# Fitting a minibinder to the loops of a GAF domain

A methionine on one loop of the target, a GAF domain-containing protein, offered its flexible, nonpolar side chain to both the third and fourth helices of a 72-residue minibinder. Neighbouring target loops made up most of the remaining site.

Target sequence: MQKSFELHIKKVESLLRGDKKSALNSLVEYLRSNFRAYSWVGVYLLEGDTLVLNAWSGKKATEHTKIPIGMGLCGLAARTKQTVVVGDVSKDPRYLSCFPETKSEIVVPIIDSNGKVLGEIDIDSEELNAFDQSDKRFLEKVAEKLASFLSS

Starting binder sequence: RAAVLRAWRRMARRLPPAGRRKAERYLRRAENAEHRRFIYYVSQFAMVLWDYGGGNSRRYVREYYRLMRRVL

All structures and mutation effects described here came from computational prediction, and none was measured.

## The middle of helix 3

The first candidate changed Q to K at binder position 44. Its predicted affinity improved over the starting design. Q44 had hydrogen-bonded to target E63 and H64, whereas K44 formed a salt bridge with E63. Pairing with the acidic side chain was probably worth more than the neutral hydrogen bonds, and this candidate became the current lead.

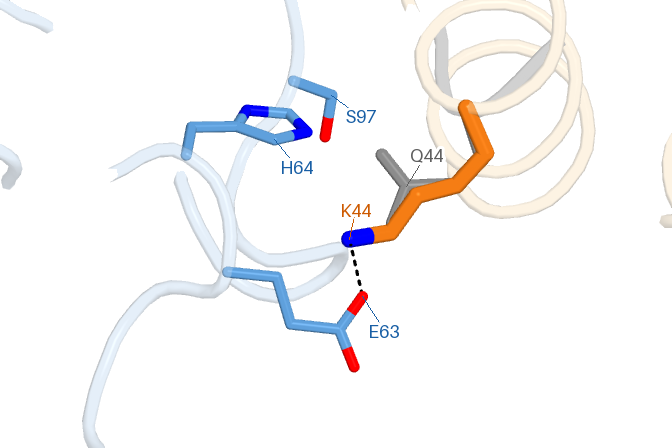
Q to K at position 44, with the old side chain in gray, the new one in orange and target E63, H64 and S97 in blue. Here and below, any dashes link polar atoms that lie close in one sampled model; the description keeps to bonds found in a majority of the models.

With Y to V at position 40, the current lead remained by far the better predicted binder. The aromatic ring had lain along target S97, C98, F99 and P100, but valine reached only P100. Binder R36 also lost target K103, and binder M47 lost target H64. Valine seemed too short to cover this loop.

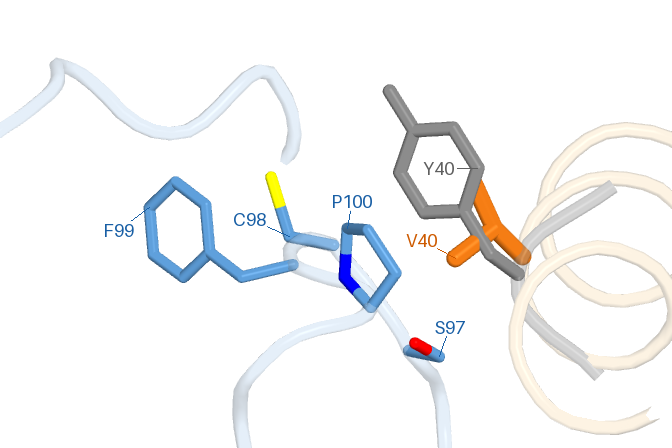
Y to V at position 40, beside target S97, C98, F99 and P100.

S to L at position 43 made for a much worse binder in the prediction. Serine had rested against target L96 and S97 and hydrogen-bonded to the S97 backbone. The mutant could not be placed reliably on the target. Leucine has no hydroxyl for that bond and may also have been too bulky.

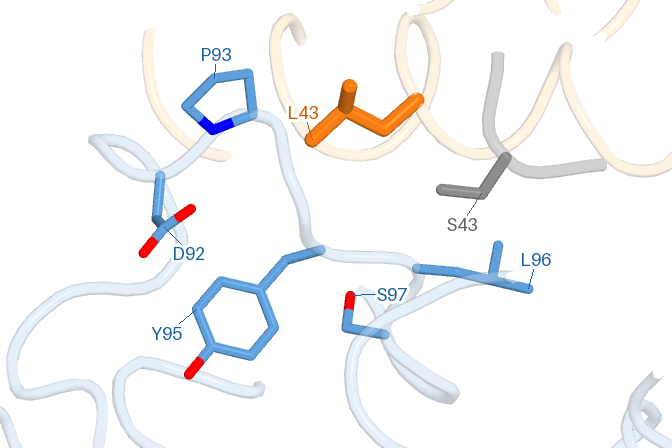
S to L at position 43, near target Y95, L96 and S97.

## The C-terminus

L to V at position 72 was predicted to enhance affinity. Both side chains touched target K91, D92 and P93, so the contacts did not explain the gain. V72 joined K44 in the current lead.

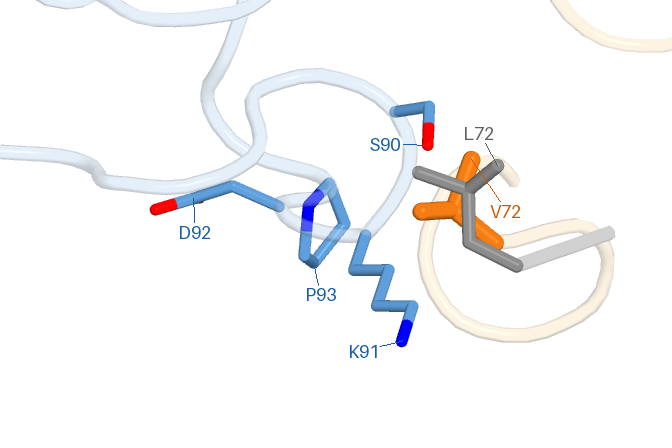
L to V at position 72, beside target K91, D92 and P93.

## Helix 3 opposite target M71 and L96

Introducing M to K at position 47 decreased the binder's computed affinity. Methionine had spanned target H64, M71 and L96, while lysine kept only H64, and binder I39 lost target S90. A charged tip probably suited the nonpolar M71 and L96 poorly.

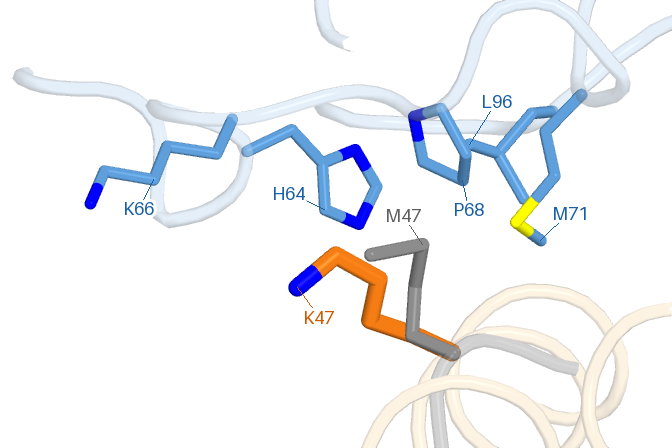
M to K at position 47, with target H64, M71 and L96.

For A to W at position 46, predicted affinity was severely compromised. Alanine had only grazed target M71 and L96, and tryptophan yielded no dependable bound arrangement. There may have been too little room for an indole ring.

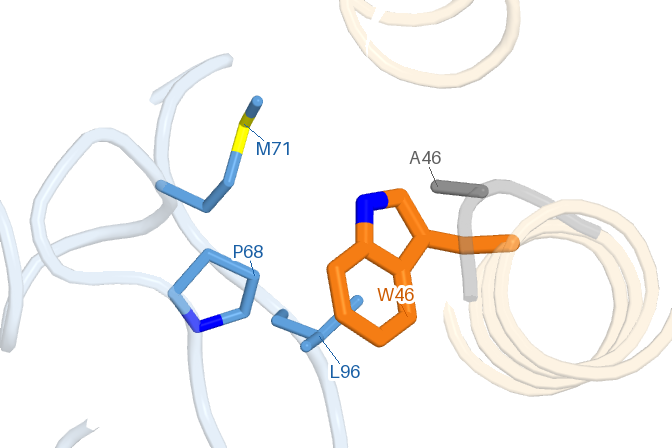
A to W at position 46, facing target P68, M71 and L96.

## Around target S90

The next candidate combined H to A at position 35 with V to M at position 72. The current lead was expected to bind far better than this pair. H35 had hydrogen-bonded to the backbone of target S90, and alanine made no lasting contact. M72 kept target K91, D92 and P93 and added S90. The missing hydrogen bond was a plausible cause, but neither mutation was tested alone.

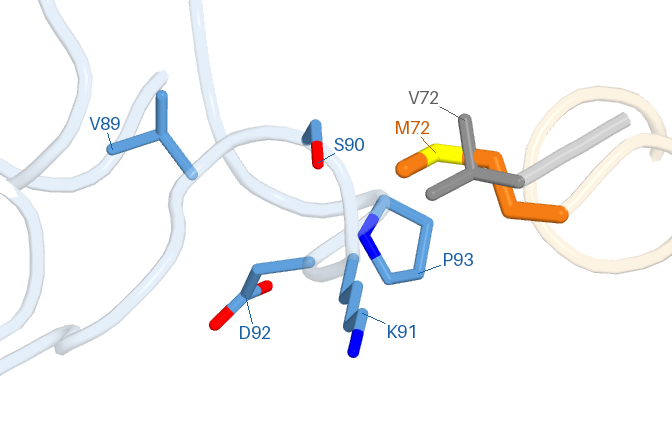
V to M at position 72, alongside target S90, K91, D92 and P93.

Together, R to K at position 36 and I to M at position 39 made for a worse modelled binder. R36 had formed a salt bridge with target D88 and touched S90, whereas lysine merely brushed P100. M39 kept isoleucine's contact with target Y95 but not with S90. Binder Y40 also lost target F99, and binder M47 lost target H64. Keeping the positive charge did not preserve the salt bridge here, although the cost could not be assigned to either mutation.

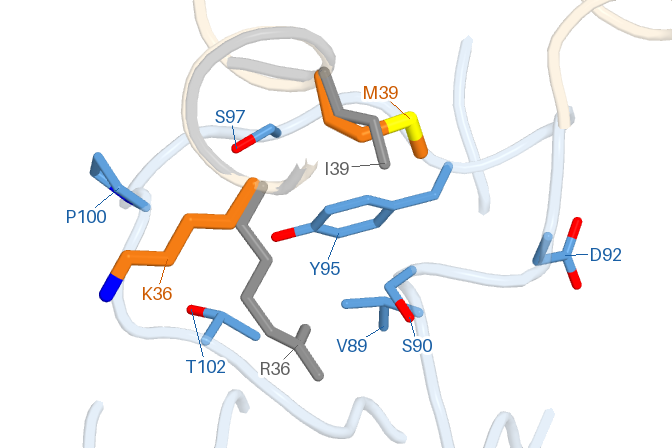
R to K at position 36 and I to M at position 39, among target S90, Y95 and P100.

## Helix 4 and its tail

V to K at position 61 was a strongly affinity-reducing mutation in the prediction. Lysine retained valine's contact with target M71 and also reached G70, while binder I39 lost target S90. The likely penalty was partial burial of a charge beside methionine.

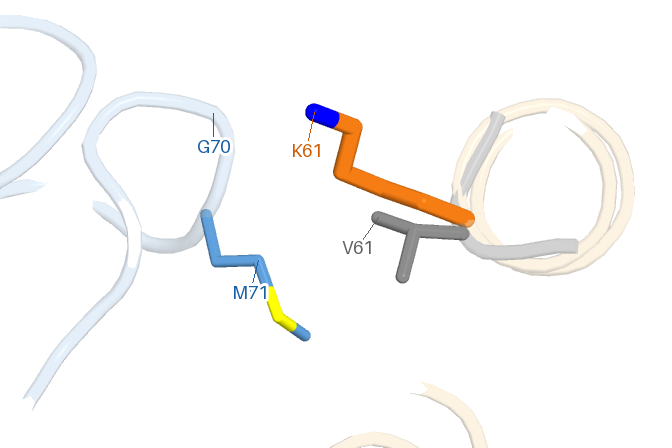
V to K at position 61, next to target G70 and M71.

Introducing V to K at position 72 sharply decreased predicted affinity. Valine had sat against target K91, D92 and P93, but lysine found no stable partner. Binder R36 lost its salt bridge to target D88, and both R36 and I39 lost target S90. Repulsion from target K91 may have helped loosen this edge.

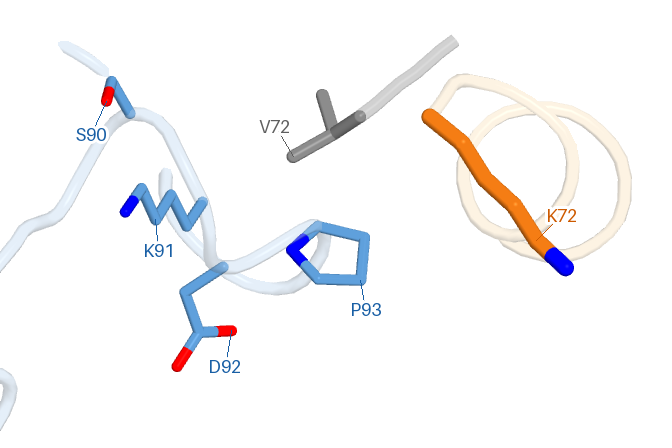
V to K at position 72, near target S90, K91, D92 and P93.

## The nonpolar surfaces at target M71 and P93

For M to N at position 47, computed affinity was compromised. Asparagine hydrogen-bonded to target H64 but gave up methionine's contacts with M71 and L96. As with lysine, engaging H64 alone apparently could not replace the nonpolar packing.

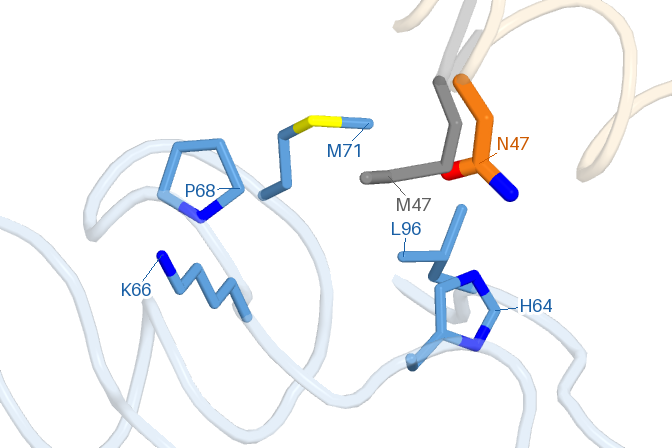
M to N at position 47, with target H64, M71 and L96.

A candidate carrying W to V at position 50 and M to F at position 68 was predicted to outperform the current lead. V50 still touched target P68 and M71, and binder F68 still touched target P93. Binder Y65 gained a hydrogen bond to the target Y95 backbone, while binder Y40 lost target S97 and binder R69 lost target P93. Aromatic rings often sit well on proline, but the gain could have come from either mutation or both. The pair was carried forward with K44 and V72.

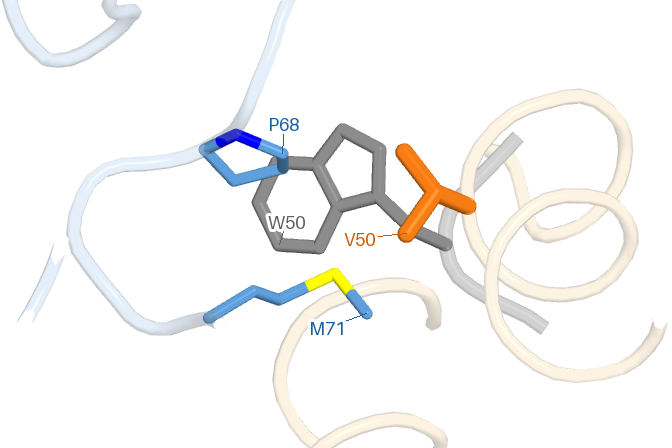
W to V at position 50, beside target P68 and M71.

A to M at position 46 made for a far worse predicted binder. Alanine's light touch on target M71 and L96 gave way to a complex too uncertain to interpret. Flexible methionine fared like rigid tryptophan, which suggested a limit on size.

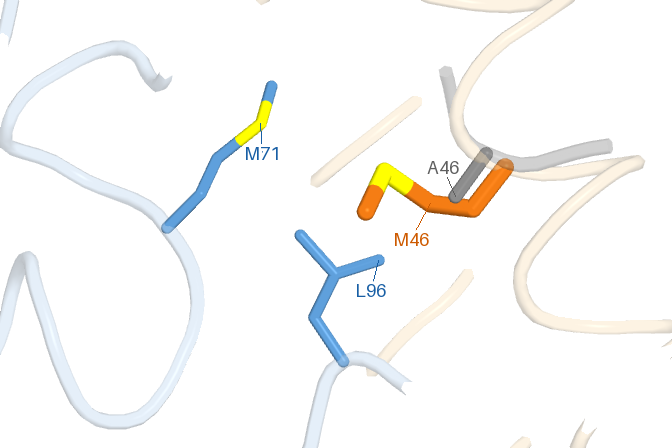
A to M at position 46, facing target M71 and L96.

V to A at position 50 was computed to be roughly affinity-neutral. Alanine only skimmed target P68 and M71, where valine had made fuller contact, so this packing seemed to contribute little. The current lead kept V50.

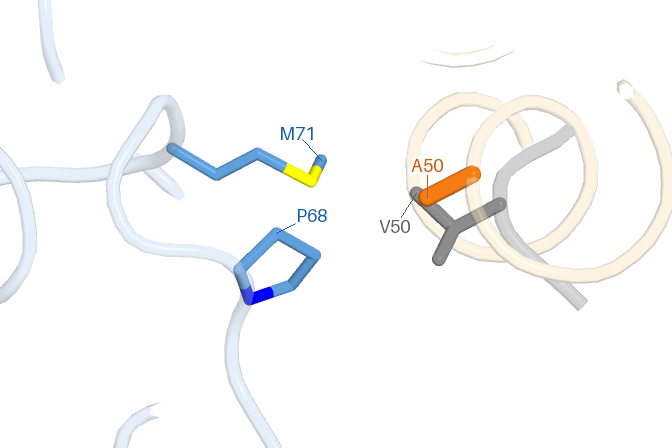
V to A at position 50, beside target P68 and M71.

## Along the target loop from S90 to S97

Introducing I to Y at position 39 with F to H at position 68 greatly decreased modelled affinity. I39 had lain against target S90 and Y95, and F68 against P93, but the mutant had no trustworthy placement. Crowding by tyrosine or the polarity of histidine could have been responsible, and the two could not be separated.

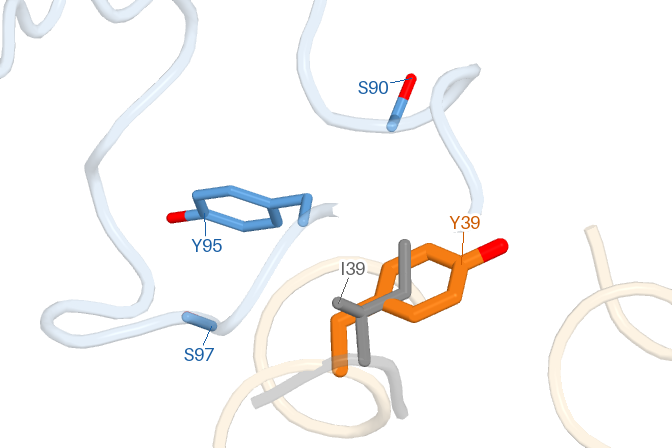
I to Y at position 39, with target S90, Y95 and S97.

For S to P at position 43, predicted affinity was heavily compromised. Serine's close fit to target L96 and S97 was again replaced by an uncertain binding geometry. Proline, like leucine, cannot supply the side-chain hydrogen bond to S97, and it may also have distorted helix 3.

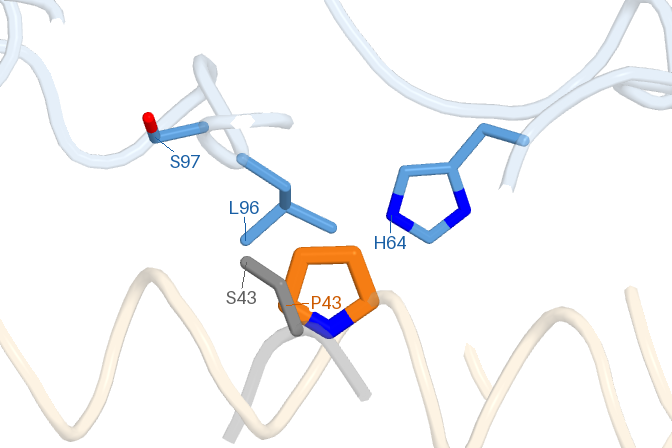
S to P at position 43, near target H64, L96 and S97.

## The whole interface

The best design carried Q to K at position 44, W to V at position 50, M to F at position 68 and L to V at position 72. It was predicted to bind far better than the starting design, with a confidently modelled interface.

Final binder sequence: RAAVLRAWRRMARRLPPAGRRKAERYLRRAENAEHRRFIYYVSKFAMVLVDYGGGNSRRYVREYYRLFRRVV

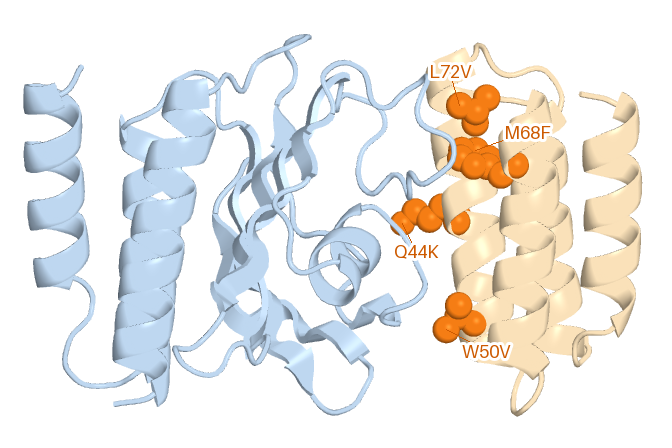
The final complex, with the target in pale blue, the binder in pale orange and side chains that differ from the start as orange spheres.

On binder helix 3, the predictions favored an aromatic side chain at 40 along target C98 to P100, a small hydrogen-bonding serine at 43, a positive charge at 44 opposite target E63, and a long nonpolar side chain at 47 reaching target M71 and L96. Position 50 accepted valine or alanine. Keeping binder H35, R36 and I39 around target S90 was also favored, though only on evidence from paired mutations.

On helix 4 and the tail, the predictions favored valine at 61 against target M71 and at 72 against target K91 to P93. Phenylalanine at 68 was supported only together with V50. Binder Y65 hydrogen-bonded to the target backbone and binder R58 paired with target D49 in the final model, but neither was varied.

The predictions argued against bulk at 46, leucine or proline at 43, shortening 40 to valine, polar replacements at 47, and lysine at 61 or 72. Overall, they favored a close nonpolar fit over target M71, P93 and L96, with positive charge placed where an acidic partner could meet it.